Side-chain choices in a nanobody against a PqqD family protein

The starting design is a nanobody (VHH) modelled against a PqqD family protein from Actinomycetes, where it lies across a strand and the neighbouring helices.

Target sequence: MTDNPELSGDQVPSCRPDVRVRNVRGTFLVAVANNAFELSESAGFIWKHIDGRRSIADIARLLAGEYGIDEEAALLDTKEMFEFLAANGSVRF

Starting nanobody: EVQLVESGGGLVQPGGSLRLSCAASGFTLSPRITIGWVRRAPGKGEELVARIYPKFRFTYYADSVKGRFTISADISKNTAYLQMNSLRVEDTAVYYCARSEDLYIFGDTFDIWGQGTLVTVSS

Predicted starting complex, target first:
């Protein structure tokens, strides 16, 4: 009914050029303009594999392998993570 | 009925600690839910202190509290917490717990609010 665009596993994310990510004692901090938020360890893993060539599904497969989780569950989690990252100005498609 | 109920406020000396709790009922803290703590002090207006996306533990902290406050959530208990350490007189405020379904975590777009709990930091 409402605008609720779901991300596809085929979409290819890239980091926005004005975003900076810092590692502070094992915690990744994402800075966008004057704001910042912290990433979980798994989001840091996802961030490291954003290269403008890998699709969301490609990154989800890597996540599943790294953390030993079901690929379908990893895809759903990866999509939700990218929805958050896009909503907070850190990635684009 | 959808509710948030805060507890844990009180009087504490500077340098002290308090832990606030925010118990949710009528909805679950996951998925697509963020919980924030907003404080209101006389003459200072409203300040979003911290916010958490419980499913993935993504967090935000205001510069004024970074390193001193820690937000957390226990989905199984349907409760969020704010651990406040190294408290200062300027932390004195009524602290409100609030819910949002907006994934943008830097704004004040909360739709459900608790009644607030008073924190007084005074020697």
């Amino acid at each position: 009914m409402t605008d609720n665009p779901e991300l596809s596993g085929d979409q290819v994310p890239s980091c926005r050029p004005d975003v900076r990510v810092r590692n502070v004692r094992g915690t990744f901090l994402v800075a966008v303009a004057n704001n910042a938020f912290e990433l979980s360890e798994s989001a840091g893993f996802i961030w490291k594999h954003i290269d403008g060539r890998r699709s969301i599904a490609d990154i989800a497969r890597l996540l599943a392998g790294e953390y030993g989780i079901d690929e379908e569950a990893a895809l759903l989690d990866t999509k939700e993570m990218f929805e958050f990252l896009a909503a907070n100005g850190s990635v684009r498609f | 009925e959808v509710q948030l109920v805060e507890s844990g406020g009180g009087l504490v000396q500077p340098g002290g600690s308090l832990r606030l709790s925010c118990a949710a009922s009528g909805f679950t803290l996951s998925p697509r839910i963020t919980i924030g703590w907003v404080r209101r002090a006389p003459g200072k207006g409203e300040e979003l202190v911290a916010r958490i996306y419980p499913k993935f533990r993504f967090t935000y902290y205001a510069d004024s509290v970074k390193g001193r406050f820690t937000i957390s959530a226990d989905i199984s208990k349907n409760t969020a917490y704010l651990q406040m350490n190294s408290l200062r007189v300027e932390d004195t405020a009524v602290y409100y717990c609030a819910r949002s379904e907006d994934l943008y975590i830097f704004g004040d777009t909360f739709d459900i609010w608790g009644q607030g709990t008073l924190v007084t930091v005074s020697s």

Every verdict on binding, like every structure, comes from a prediction rather than a measurement. Residues are numbered sequentially along each chain, not by an antibody scheme.

Arg32 in the nanobody's CDR1 and Tyr53 and Lys55 in CDR2 face an acidic helical patch made of the target's Asp77, Glu80 and Glu83. The binder's Phe56 and Phe58 lie around target Met81, while its Thr59 pairs backbone to backbone with Glu38 in the target strand. CDR3 covers the surface around target Phe37, Phe84 and Asn88. Each step is compared with the baseline, the best design up to that point.

What happens with F58K, at a binder ring that rests on the target's Leu39, Ala43, Met81 and Phe84? Computed binding goes down sharply. The variant cannot be placed reliably on the target, so its contacts are unknown, but burying a charge among nonpolar side chains is probably costly.

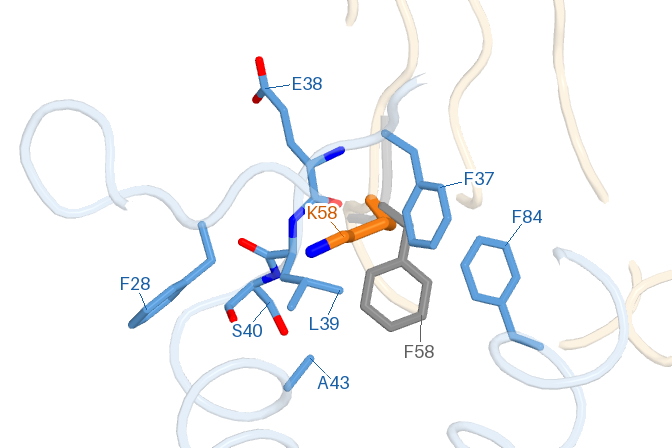
F58K is overlaid on the earlier pose near target Phe37, Leu39, Ala43 and Phe84, with the old side chain gray, the new one orange and target residues blue. Dashes in these pictures mark polar contacts in a single prediction; a bond that most other predictions lack is treated as absent in the text.

How does Y104L fare, replacing a CDR3 tyrosine that leans on target Asn88? It is expected to hurt. Leucine only grazes target Ala87 and Asn88, and the binder's Phe106 also loses contact with Asn88, suggesting that the tyrosine helps position the loop.

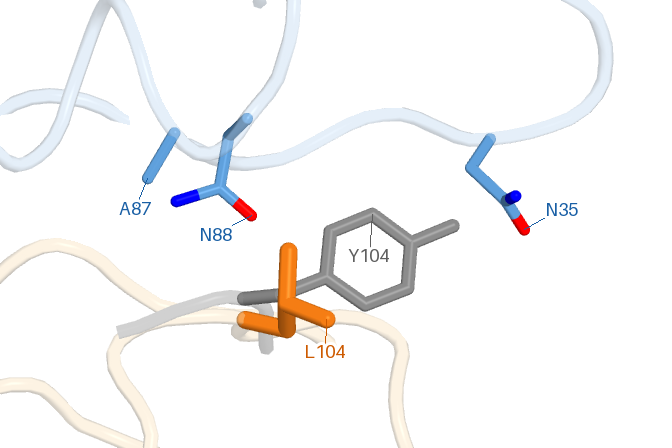
Y104L is shown with target Asn35, Ala87 and Asn88.

The binder's Arg32 forms a salt bridge with target Glu83, so what does R32Y do? The predicted loss is large, and no dependable binding arrangement emerges. Tyrosine has no positive charge to offer the glutamate, and its rigid ring may fit poorly here.

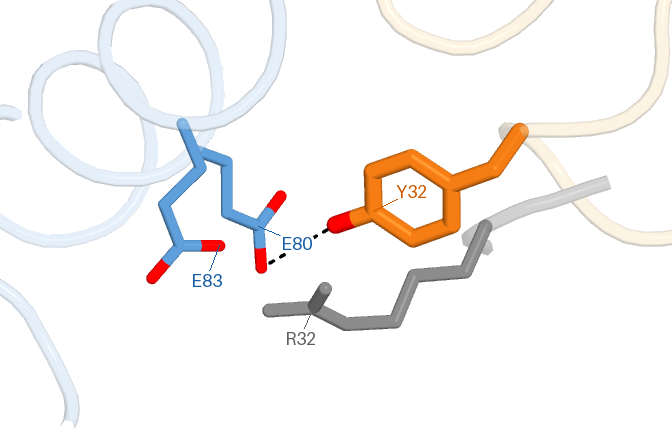
R32Y appears beside target Glu80 and Glu83.

What follows from F56H, where the phenylalanine lies against target Asp77, Glu80 and Met81? The mutation is predicted to be very damaging. The nanobody's placement becomes uncertain, perhaps because a smaller, more polar ring covers the methionine and the carbon stems of the acids less well.

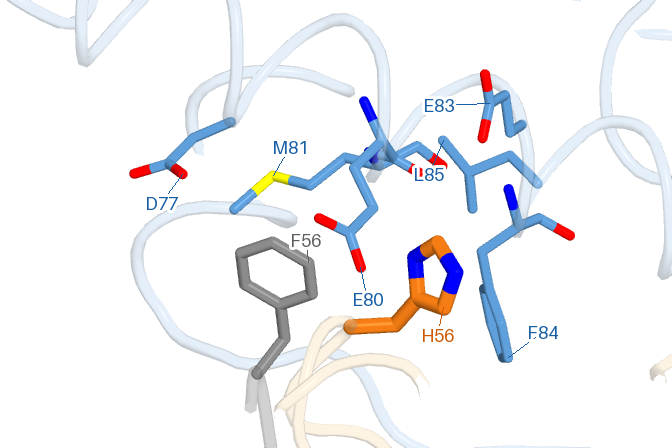
F56H is laid onto the earlier pose near target Asp77, Glu80 and Met81.

Arg57 in CDR2 has no lasting contact with the target, so what comes of R57G? Computed binding goes up, and R57G joins the baseline. Glycine only brushes target Glu38 and Ser40, too little to explain the gain. Its backbone freedom may let the loop settle more comfortably.

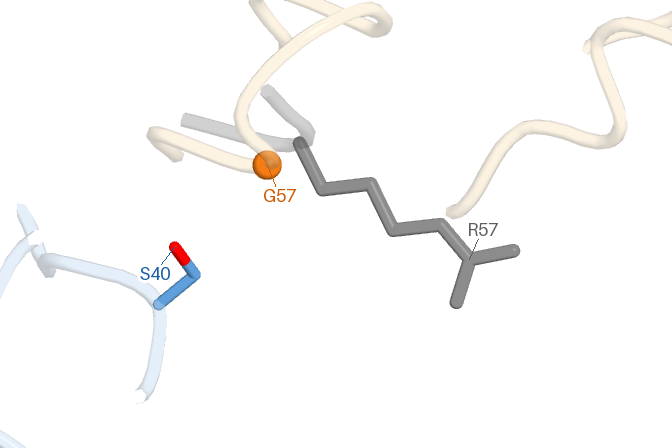
R57G is drawn next to target Ser40.

What about K55G, at a lysine that forms salt bridges with target Asp77 and Glu80? This step is expected to hurt badly. No trustworthy pose results, plausibly because glycine leaves both acids without the lysine's positive charge.

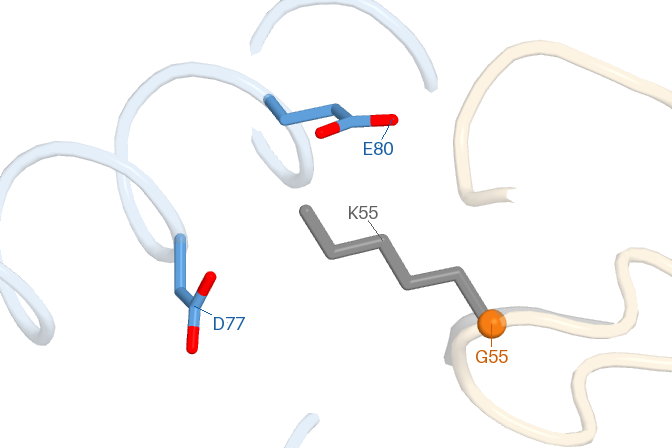
K55G is superimposed on the earlier pose with target Asp77 and Glu80.

How does the baseline respond to F58T, at the ring touching target Leu39, Ala43, Met81 and Phe84? It suffers a large predicted loss, with no clear docking position. Threonine may supply too little nonpolar surface to anchor this version of the nanobody.

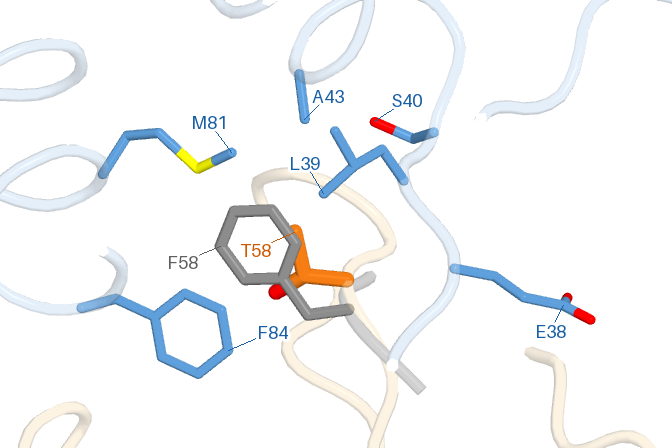
F58T is shown among target Leu39, Ala43, Met81 and Phe84.

The binder's Phe56 still lies against target Asp77, Glu80 and Met81 and now has a backbone hydrogen bond to Ser40, so what does F56Y bring? Computed binding goes down steeply, and the pose is unresolved. The added hydroxyl may be hard to accommodate. Together with histidine, this suggests a preference for a wholly nonpolar ring.

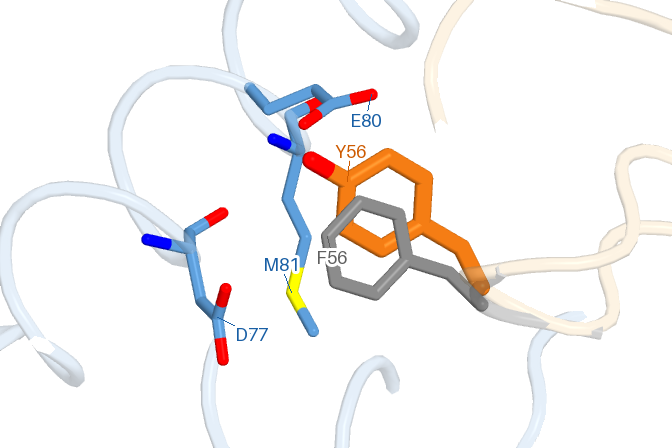
F56Y is placed on the earlier pose beside target Asp77, Glu80 and Met81.

What is the effect of R32G, when the arginine has its salt bridge to target Glu83 and a backbone hydrogen bond to Glu80? It is predicted to be damaging. Glycine makes no sustained contact, and the binder's Tyr53 lets go of Glu80, although its Ile105 gains packing against target Asn88. The arginine seems to support neighbouring contacts as well as its own.

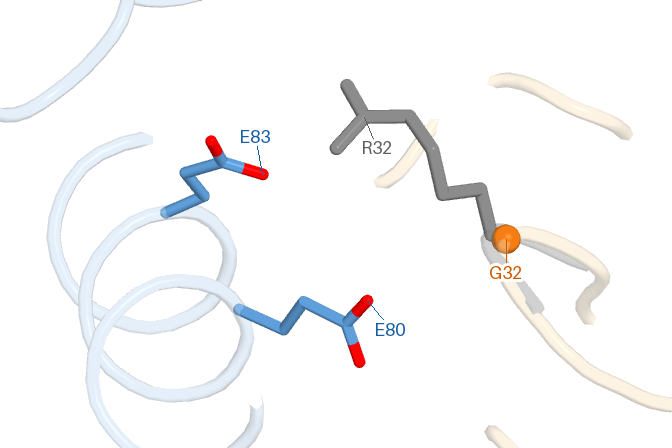
R32G is pictured with target Glu80 and Glu83.

How does P31G turn out, at a CDR1 proline that only skims target Glu80? The predicted gain is large, and P31G is carried forward with R57G. Glycine has no regular target contact. The binder's Ile105 gains packing on target Asn88, while Arg32 gives up its backbone hydrogen bond to target Glu80. These shifts hardly account for so large an effect, but lifting proline's backbone restriction may let CDR1 adopt a more suitable shape.

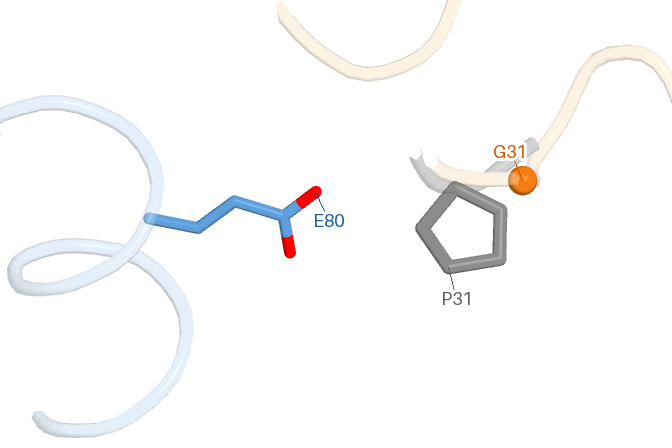
P31G appears alongside target Glu80.

In CDR3, Leu103 rests on target Phe84 and has a backbone hydrogen bond to Asn88, so where does L103P lead? It is expected to hurt greatly. Proline keeps both interactions and adds packing on target Ala87, so the contacts do not explain the result. Its constrained backbone may strain the loop.

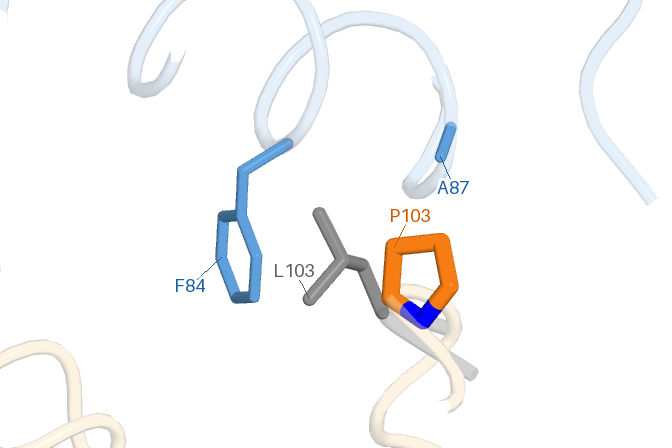
L103P is drawn with target Phe84 and Ala87.

What does R32N do at the arginine paired with target Glu83? Computed binding falls a long way. Asparagine finds no stable partner, and target Glu80 loses its hydrogen bond to the binder's Tyr53 and its packing with both Tyr53 and Lys55. A short, neutral amide apparently cannot replace arginine's reach and charge.

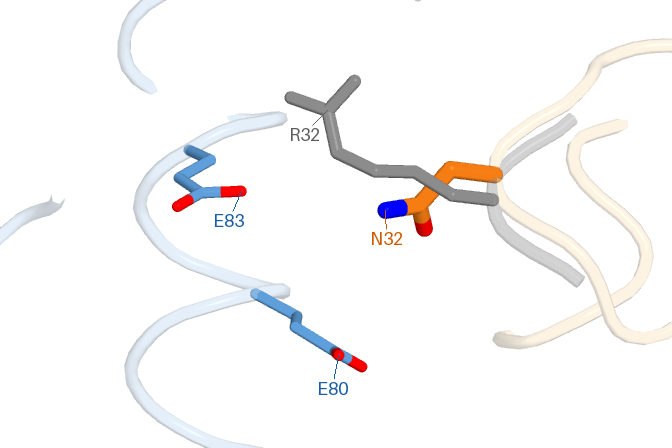
R32N is shown near target Glu80 and Glu83.

With P31G in place, the binder's Phe58 contacts target Phe37, Leu39, Ala43, Met81, Phe84 and Leu85, so how does F58T fare? It is predicted to be tolerated, with about the same computed binding, and the baseline keeps phenylalanine. Threonine touches only Leu39 and Phe84. The same mutation was a large predicted loss before P31G, which suggests that the altered CDR1 makes the interface less dependent on a big side chain here.

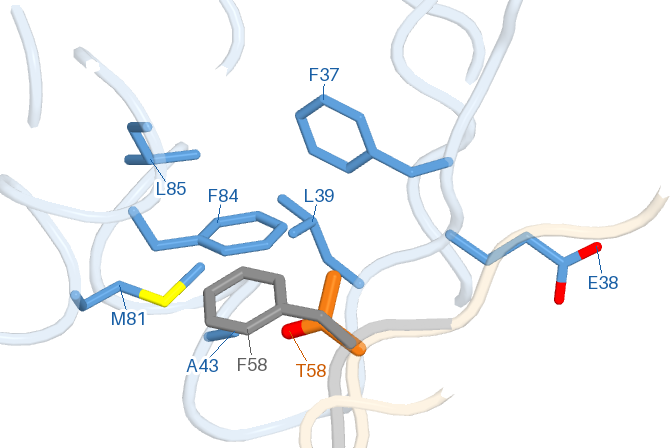
F58T is seen with target Phe37, Leu39, Ala43, Met81, Phe84 and Leu85.

What results from Y53F, where the tyrosine hydrogen-bonds to target Glu80 and lies against both Glu80 and Phe84? The result is a predicted loss. The ring keeps its packing, but the hydrogen bond is gone, and the binder's Phe58 loses touch with target Phe37 and Leu85. The hydroxyl probably helps hold CDR2 in position.

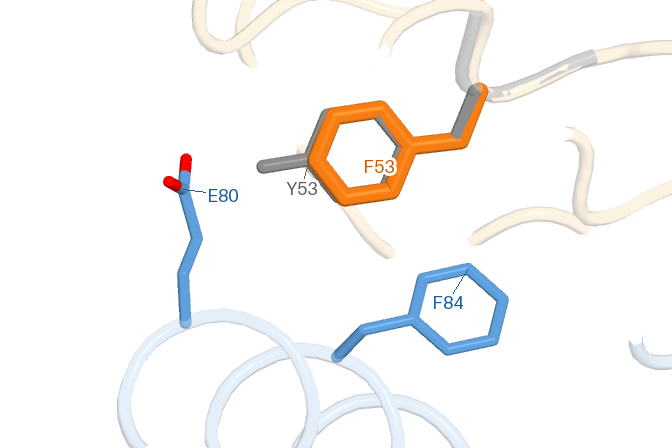
Y53F is pictured beside target Glu80 and Phe84.

How does F58H compare, in the pocket lined by target Phe37, Leu39, Ala43, Met81, Phe84 and Leu85? It is predicted to be severely damaging. Histidine retains only Leu39, Met81 and Phe84. Since threonine was tolerated on this baseline with less contact, the likelier problem is burying a bulky ring with polar nitrogens.

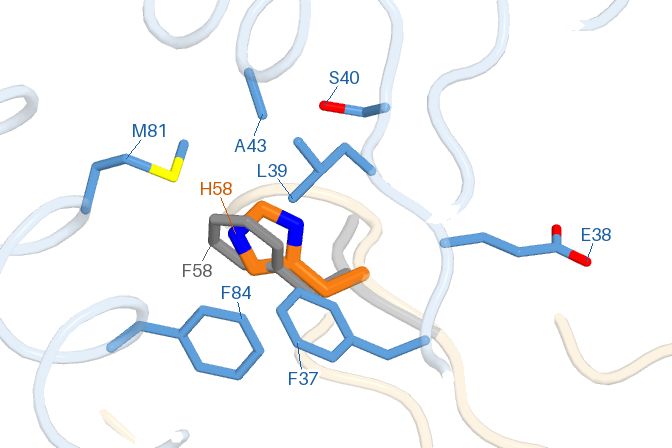
F58H appears among target Phe37, Leu39, Ala43, Met81 and Phe84.

Phe106 in CDR3 covers target Asn35, Ala36, Phe37 and Asn88, so what happens with F106T? Computed binding drops heavily. Threonine scarcely reaches Asn35, and a new contact between the binder's Tyr104 and target Ala87 does not compensate. A broad ring seems necessary to span this stretch of strand.

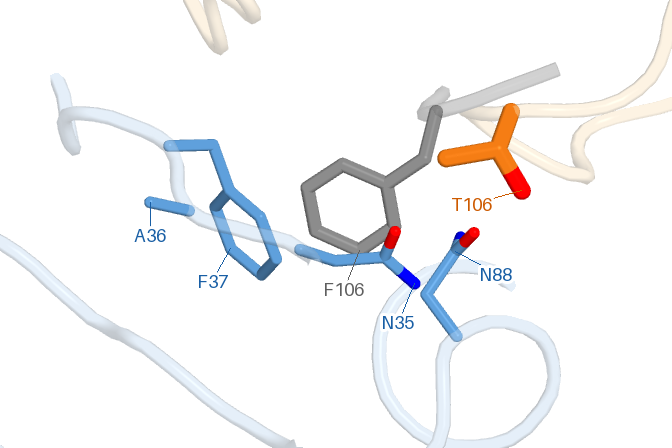
F106T is shown with target Asn35, Ala36, Phe37 and Asn88.

What does F58I make of the ring's place among target Phe37, Leu39, Ala43, Met81, Phe84 and Leu85? It is expected to help, and it enters the baseline. Isoleucine keeps all those partners except Leu85. The binder's Phe56 trades its hydrogen bond to target Ser40 for a backbone pairing with Ala43, while the binder's Gly57 pairs with the backbone of Ser40. A compact hydrocarbon side chain may fill the pocket while letting the backbones approach each other.

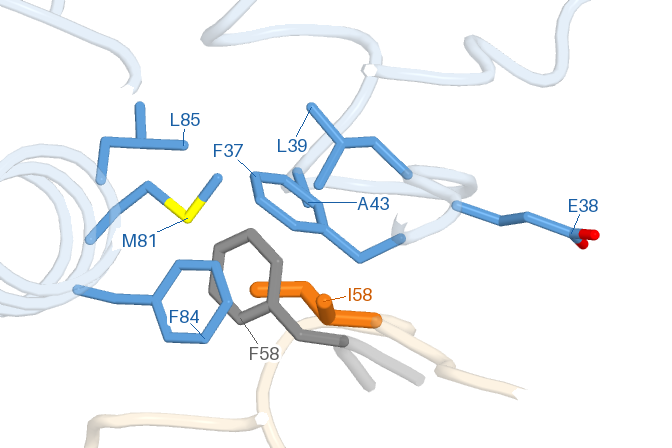
F58I is drawn among target Phe37, Leu39, Ala43, Met81, Phe84 and Leu85.

On this baseline, where the binder's Arg32 leans on target Glu80 and bridges to Glu83, what does R32G do? Computed binding goes down, so arginine stays. Glycine barely reaches Glu80, the salt bridge disappears, and the backbone pairings of binder Phe56 and Gly57 with target Ala43 and Ser40 are lost. Again, the arginine appears to steady CDR2.

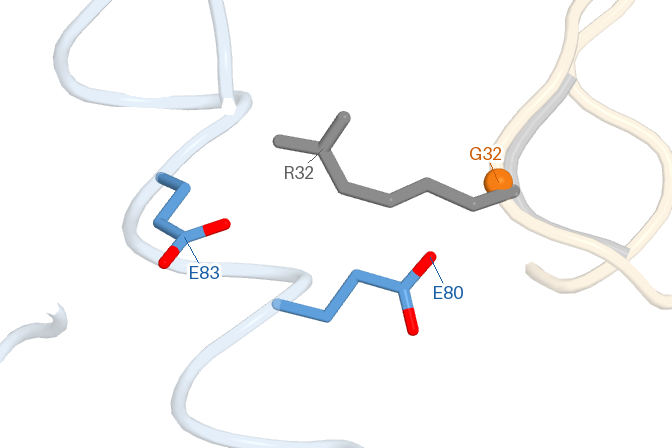
R32G is seen next to target Glu80 and Glu83.

The best design overall is P31G/R57G/F58I, with a confidently modelled interface and a large predicted gain over the start.

Final nanobody: EVQLVESGGGLVQPGGSLRLSCAASGFTLSGRITIGWVRRAPGKGEELVARIYPKFGITYYADSVKGRFTISADISKNTAYLQMNSLRVEDTAVYYCARSEDLYIFGDTFDIWGQGTLVTVSS

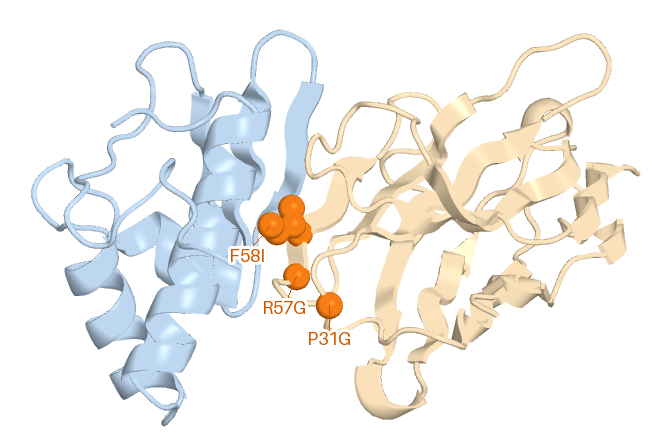
The whole final complex is shown with the target pale blue, the binder pale orange and the side chains that differ from the start as orange spheres.

Against this target, the predictions favor a binder that meets the acidic helix with positive charges at Arg32 and Lys55 and a hydrogen-bond donor at Tyr53. They favor nonpolar side chains alongside these: phenylalanine at 56, isoleucine ahead of phenylalanine at 58, and phenylalanine at 106 over the target strand. In CDR3, leucine is also preferred to proline at 103, and tyrosine to leucine at 104. Glycine is favored at 31 and 57, where the original side chains had little contact with the target, but not at 32 or 55, where it removes salt bridges. The predictions argue against neutral replacements for those charges, more polar rings at 56, lysine or histidine at 58, and threonine at 106. Threonine at 58 is tolerated only in the design carrying Gly31, so a side chain is best judged together with the loops around it.